# Side-chain replacements in a minibinder against a Bacteroidia DUF5640 domain-containing protein

Target, a DUF5640 domain-containing protein from Bacteroidia: MKRILFIFLAASISMLSSGSELEKIVGTWNYSTSYAPPGYDKGQLVFFEKEGKTAGQVKISGYAIDVKNLKYSEGTYSFIVTIDYQDIPVSFKLEGDKITGKASSPDGDLPIEAKKMTEPKE

Starting minibinder: DEEAERARLLREAERMARYYKREVKELRKRVALNPKPNANGEPTPDQKALIGSRFGYIFYRAPYRRLLQ

Folding the sequences together gives this model.
């Protein structure tokens, strides 16, 4: 009957949400990388809900840089930060309270590791 | 005052950017002479230093614009 097709379409629409995967990274993460120079080898990834969507900032050396194009696809989270007209693609995987990923450059990939900060109670 | 602090931060950023720009040029030459990775596919020390110097250049060549205004 014609109503069966409508039911499958409605179920398919509800299955396309990637928002629940993005919600899993909400919080503050302390990241580090062994390749970057002092002053830029540590910082924070901050992901938060804004207007029903997940947004983020990279906090490094006293700066806060808005994340662009935050998305999740096939087990991988990705975003872009722009510093002085250069787009820096970042990709990572979530494994428990741990993020493992990389930031890309013309000369190679900067490995990144992060651990989730525990929010103070009360 | 704030103008003096901005000028100091700008000069320091320029100095560090020149340093990392020079390091990238030298390390690219060294990597080109020995391009193969380590046996397990890990980057060599020169390749790691090149990656780090590239990001050092990125971060220092343009301190976040809001701090420079």
């Amino acid at each position: 009957m014609k109503r069966i097709l409508f039911i499958f379409l409605a179920a398919s629409i509800s299955m396309l949400s990637s928002g629940s995967e993005l919600e899993k990274i909400v919080g503050t993460w302390n990241y580090s990388t062994s390749y970057a120079p002092p002053g830029y080898d540590k910082g924070q990834l901050v992901f938060f809900e804004k207007e029903g969507k997940t947004a983020g900032q990279v906090k490094i050396s006293g700066y806060a840089i808005d994340v662009k194009n935050l998305k999740y696809s096939e087990g991988t989270y990705s975003f872009i930060v722009t510093i002085d007209y250069q787009d820096i693609p970042v990709s990572f995987k979530l494994e428990g309270d741990k993020i493992t990923g990389k930031a890309s450059s013309p000369d190679g990939d900067l490995p990144i590791e992060a651990k989730k900060m525990t929010e103070p109670k009360e | 005052d704030e103008e003096a602090e901005r000028a100091r931060l700008l000069r320091e950023a320029e100095r560090m950017a020149r340093y990392y720009k020079r390091e990238v040029k030298e390390l690219r030459k060294r990597v080109a002479l020995n391009p193969k990775p380590n046996a397990n596919g890990e980057p060599t020390p020169d390749q790691k230093a090149l990656i780090g110097s590239r990001f050092g250049y990125i971060f220092y060549r343009a301190p976040y614009r809001r701090l420079l205004q």

All structures and binding outcomes here were predicted by computation, and none was measured.

## R54K

Against the template (the best design so far, here the starting binder), R54K likely tied on binding and was not kept. In helix 2, lysine reproduced the arginine's packing and salt bridge with target D107, so either positive side chain apparently served.

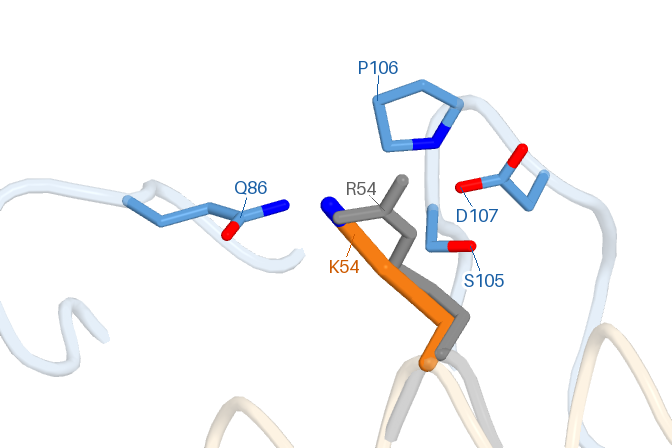
R54K beside target Q86, S105, P106 and D107, with the old side chain gray, the new one orange and target residues blue. Each close-up shows one of several predicted models, with close polar atoms joined by dashes; only those that persist from model to model count as bonds in the text.

## R65Y

In terms of predicted binding, R65Y left the binder on par with the template, which stayed. R65, late in helix 2, had only grazed target D84. The tyrosine packed on target Y85 and binder P63 met target Y63, but these additions brought no evident benefit.

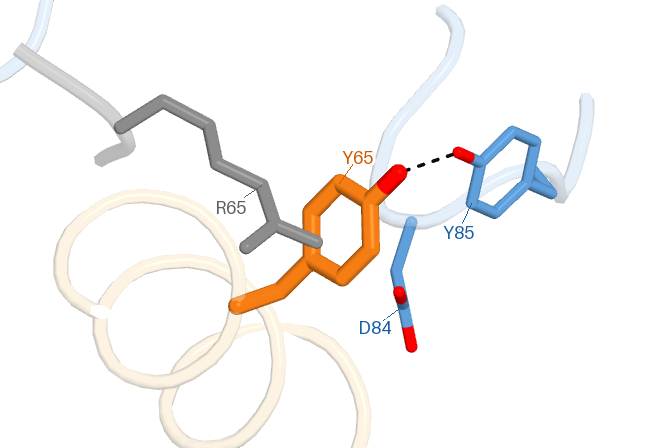
R65Y near target D84 and Y85, with the old binder laid onto the new pose.

## R28Y and K48D

According to the prediction, the R28Y/K48D mutant bound far worse than the template, and it was dropped. R28 in helix 1 had formed a salt bridge with target D107, and K48 in helix 2 had rested on target Y35. The mutant could not be placed reliably on the target. Trading positive charges for a ring and an acid may have suited this acidic region poorly, though neither replacement was tried alone.

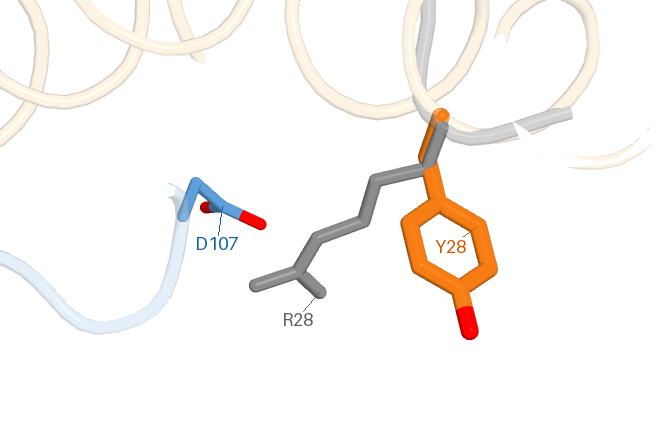
R28Y near target D107, with the mutant laid onto the earlier design's pose.

## L67Y

If tested, L67Y would be expected to come out level with the template, so leucine stayed. Both side chains packed against target Y63 from the end of helix 2, and pairing the aromatic rings seemed to add nothing.

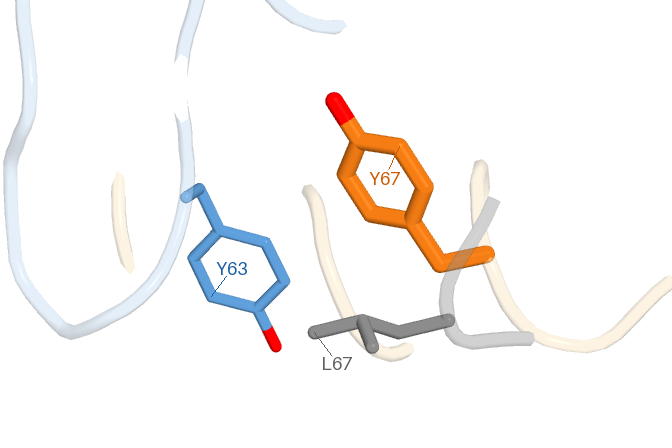
L67Y beside target Y63.

## G56Y and F59M

Against the template, G56Y with F59M likely lost heavily on binding and was discarded. In helix 2, G56 had made no stable contact, while F59 had lain against target Y40 and I60. No dependable binding arrangement emerged for the mutant. A tyrosine may have been too bulky for the glycine's place, or flexible methionine may have packed less well than the ring.

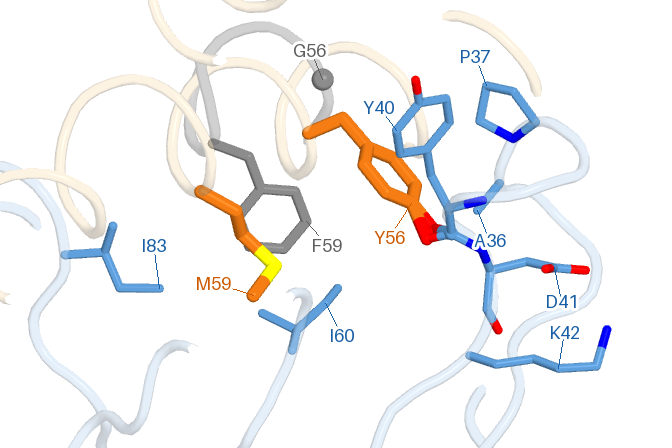
G56Y and F59M among target A36, P37, Y40, I60 and I83.

## I58L

I58L presumably left the binder on par with the template in binding, and was not adopted. The isoleucine in helix 2 had touched target I83, Q86 and I88, of which leucine retained only Q86. New packing elsewhere may have compensated: binder P63 against target Y63, and binder R65 against target D84 and Y85.

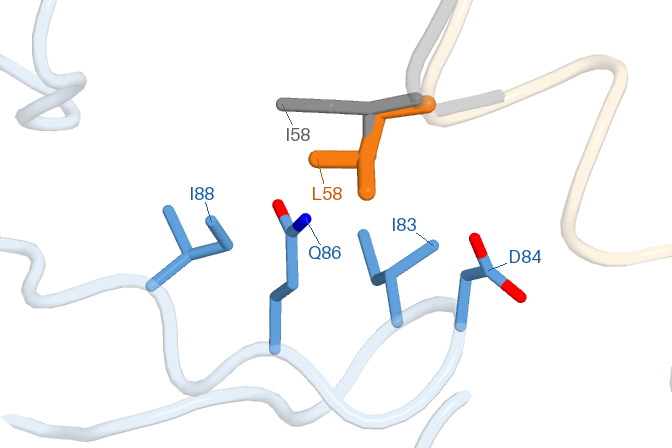
I58L beside target I83, D84, Q86 and I88.

## R54F

According to the prediction, the R54F mutant bound better than the template, and it became the new template. Phenylalanine gave up the salt bridge to target D107 and lay against target Q86, S105 and P106, while binder R61 gained a hydrogen bond to the backbone of target D84. Since lysine had merely matched arginine, covering this patch with a ring appeared to be worth more than an ion pair, which water can readily compete with.

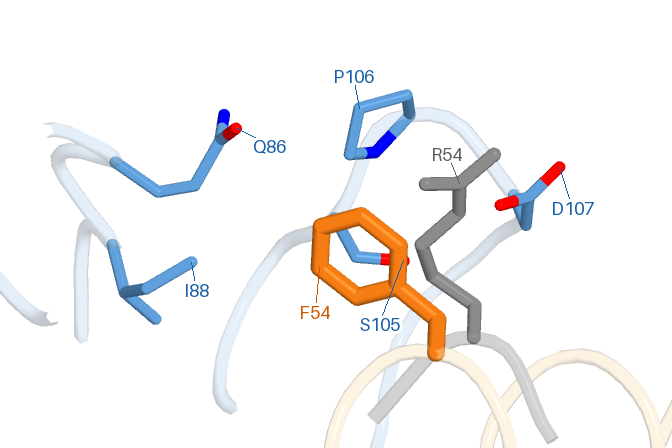
R54F among target Q86, I88, S105, P106 and D107.

## F59L and P63E

In a test, F59L with P63E would be expected to come out ahead of the template, and both were carried forward alongside R54F. Leucine preserved the phenylalanine's contacts in this template, with target Y40, I60 and I83. Binder P63 had scarcely reached target D84, whereas glutamate hydrogen-bonded to target Y40. Binder R61 lost its bond to the target D84 backbone. The new polar contact, a more regular helix 2 without proline, or a better fit of leucine could each have helped, and their shares remained unknown.

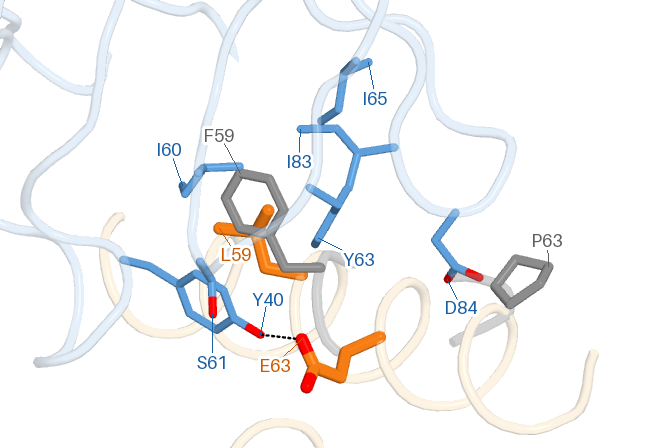
F59L and P63E near target Y40, I60, Y63, I83 and D84.

## E14D and E26I

Against the template, E14D with E26I likely tied on binding, and neither was kept. These helix 1 positions had no lasting contact with the target before or after, which probably explained their tolerance of a shorter acid and a hydrophobic side chain.

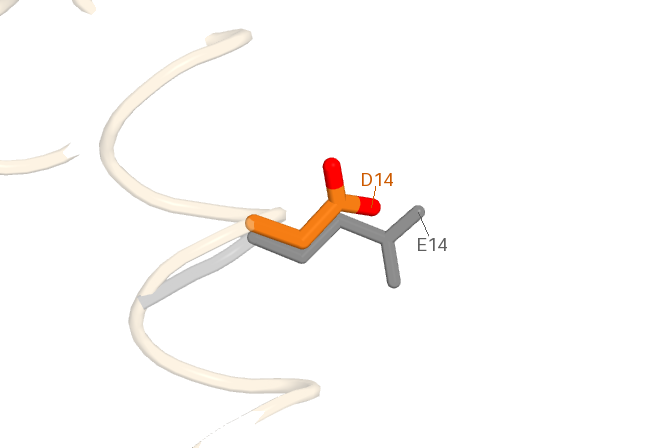
E14D, with no target residue close enough to draw.

## N40D

For predicted binding, N40D put the binder on par with the template, which was retained. This residue in the binder's loop did not engage the target in either form, so the added negative charge had no evident partner.

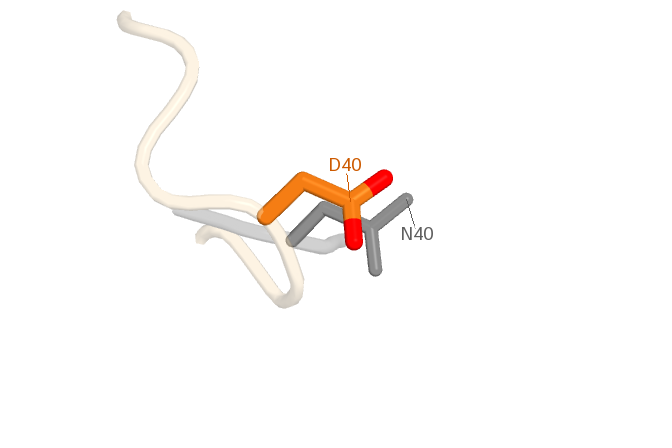
N40D, with no target residue near enough to show.

## L10I and E23M

By the prediction, the L10I/E23M mutant bound about as well as the template, and it was set aside. Neither helix 1 position held a steady target contact, before or after. The bond from binder R61 to the target D84 backbone returned without a gain, suggesting that it mattered little.

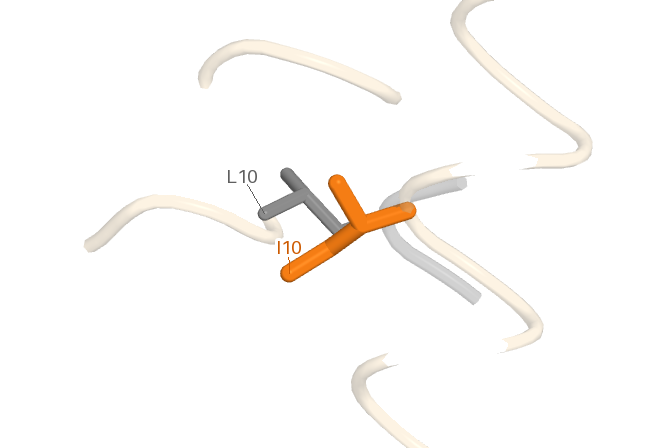
L10I, with no target residue in drawing range.

## R28K and L59Y

If tested, R28K with L59Y would be expected to fall behind the template, so both were rejected. Lysine only brushed target D107, losing the arginine's salt bridge. Tyrosine kept target Y40 and I60, lost I83 and hydrogen-bonded to target S61. Hydrogen bonds also formed from the binder's G52 backbone to target Y40 and from binder R61 to the target D84 backbone, but binder Y20 left target P37. The new bonds apparently failed to repay the losses, for which either replacement could have been responsible.

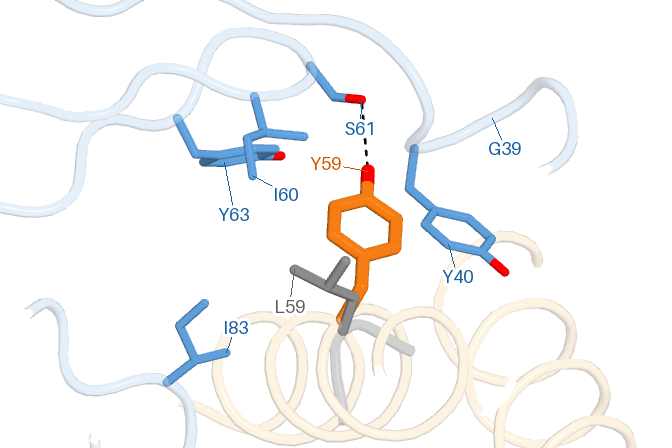
L59Y among target Y40, I60, S61, Y63 and I83.

## Y20V

Against the template, Y20V likely lost on binding, and tyrosine stayed. Its ring had reached from helix 1 to target P37, a contact the short valine could not maintain. Aromatic rings pack well against proline, and this lone replacement suggested that the pairing contributed.

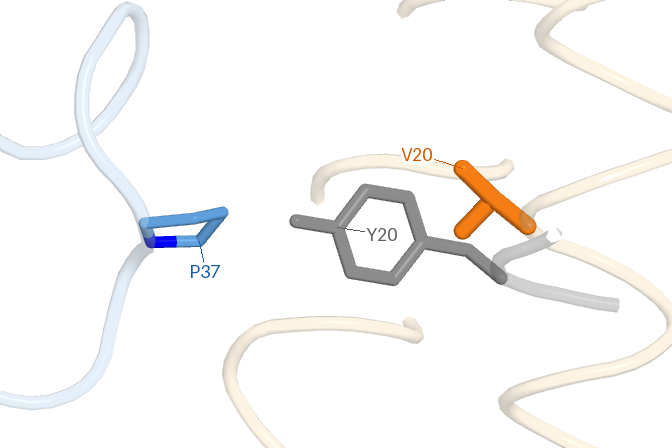
Y20V beside target P37.

## I51W and R66V

In binding, I51W with R66V presumably made the binder far inferior to the template, and the pair was abandoned. I51 in helix 2 had packed against target Y35, G108, D109 and L110. Tryptophan kept these, added target D107 and P111, and hydrogen-bonded to the D107 backbone. At binder position 66, valine touched target Y63 as arginine had. The contacts did not explain the drop; crowding by tryptophan, the lost charge or valine's weak helix preference were all possibilities.

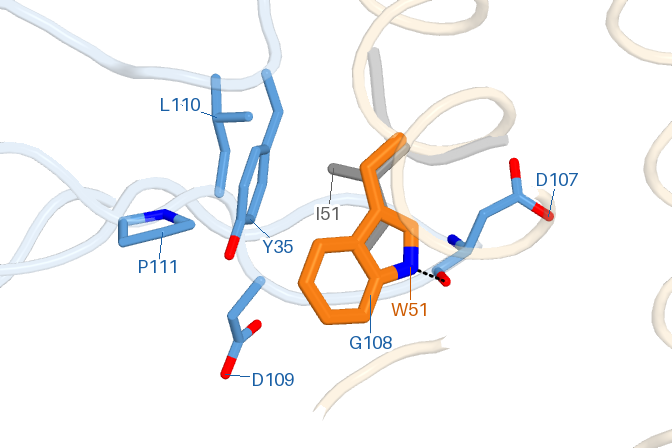
I51W against target Y35, D107, G108, D109, L110 and P111.

## R65Q

According to the prediction, the R65Q mutant bound much like the template, and arginine was left in place. In this template R65 formed a salt bridge with target D84 and packed on target Y85. Glutamine held neither contact, while binder I58 picked up target D84. Together with R65Y, this suggested that the position was permissive.

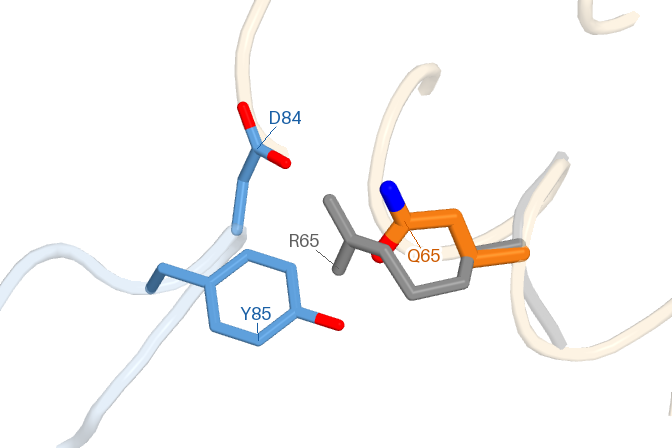
R65Q near target D84 and Y85.

## L50F and E63K

If tested, L50F with E63K would be expected to finish far behind the template, and neither was kept. Phenylalanine packed on target D107 as leucine had, but binder F54, a helical turn away, lost target P106. Lysine exchanged the glutamate's hydrogen bond to target Y40 for one to the target S61 backbone and packing on target Y63. The added bulk may have disturbed F54, or the charge reversal may have removed a useful bond.

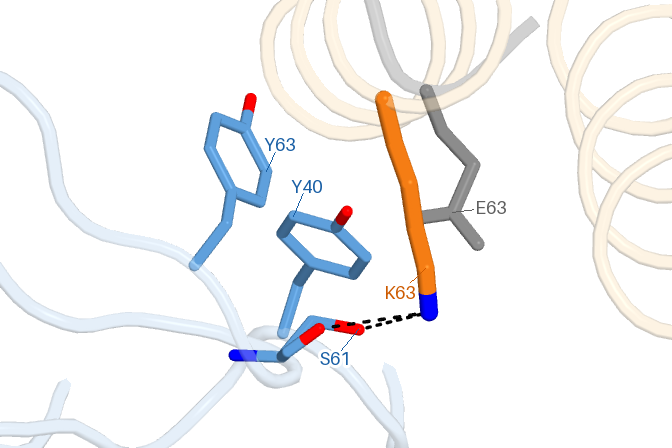
E63K near target Y40, S61 and Y63.

## Y57H

Against the template, Y57H likely tied on binding and was not taken up. Neither ring at this helix 2 position made steady contact with the target. Binder R66 gained a hydrogen bond to target Y63, to no clear advantage.

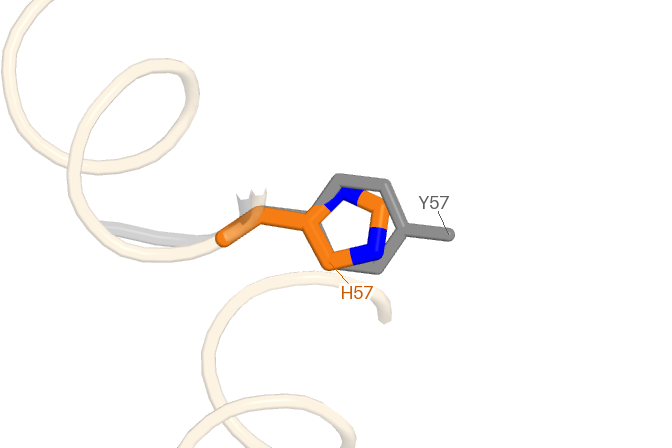
Y57H, with no target residue close enough to appear.

## F55Y and L59G

F55Y with L59G presumably left the binder far inferior to the template in binding, and both were discarded. F55 in helix 2 had sat against target I88, A103, S105 and L110. Tyrosine lost A103 and hydrogen-bonded to the target S104 backbone. Glycine surrendered the leucine's packing on target Y40, I60 and I83, offering only a backbone hydrogen bond to Y40. Lost hydrophobic packing, a loosened helix and a hydroxyl in a largely nonpolar site were all plausible causes.

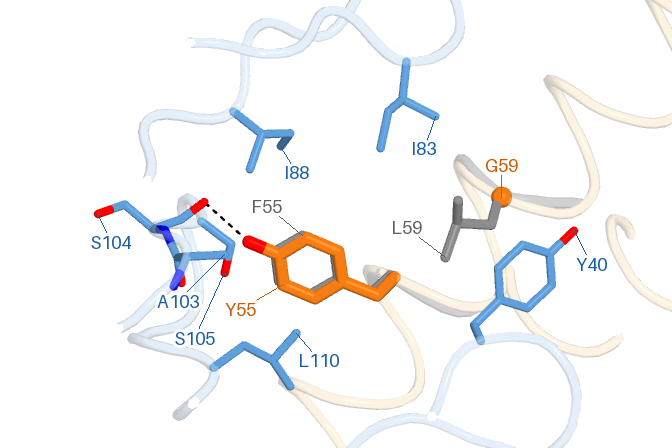
F55Y and L59G among target Y40, I83, I88, A103, S104, S105 and L110.

## The final design and what the predictions favored

The best design carried R54F, F59L and P63E. It was predicted to bind far better than the starting binder, with a confidently modelled interface.

Final sequence: DEEAERARLLREAERMARYYKREVKELRKRVALNPKPNANGEPTPDQKALIGSFFGYILYRAEYRRLLQ

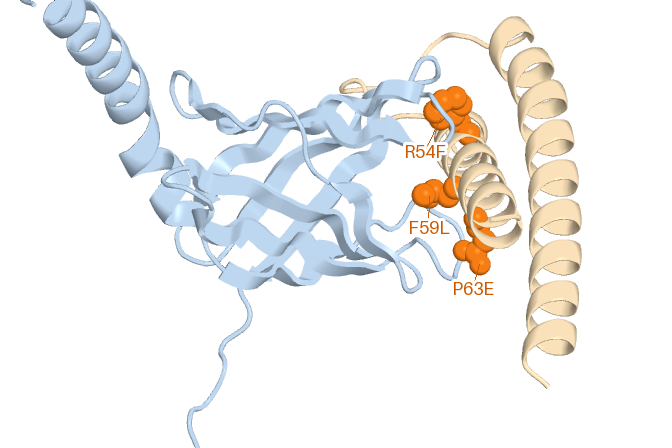
The final complex, with the target pale blue, the binder pale orange and side chains differing from the start as orange spheres.

The predictions favored a hydrophobic face on binder helix 2: I51 against target Y35 and L110, F55 against target I88, A103 and L110, and L59 against target Y40, I60 and I83. Binder position 58 accepted isoleucine or leucine. The clearest single-residue preferences were for aromatic rings, with F54 over target S105 and P106, and Y20 from helix 1 on target P37.

Around this core, the best design placed R28 at target D107, K48 at target Y35, L50 at target D107, Y60 and E63 at target Y40, R61 at target D84, and R66 at target Y63. None of these was tried in isolation. Binder positions 10, 14, 23, 26, 40, 57, 65 and 67 tolerated the replacements tried.

The predictions argued against valine at binder position 20. On the weaker evidence of paired replacements, they also discouraged bulkier residues at 50, 51 and 56, tyrosine at 55, methionine, tyrosine or glycine at 59, losing arginine at 28, valine at 66, and charge reversal at 48 or 63. Extra hydrogen bonds alone were a poor guide, and well-fitted nonpolar packing appeared to matter more.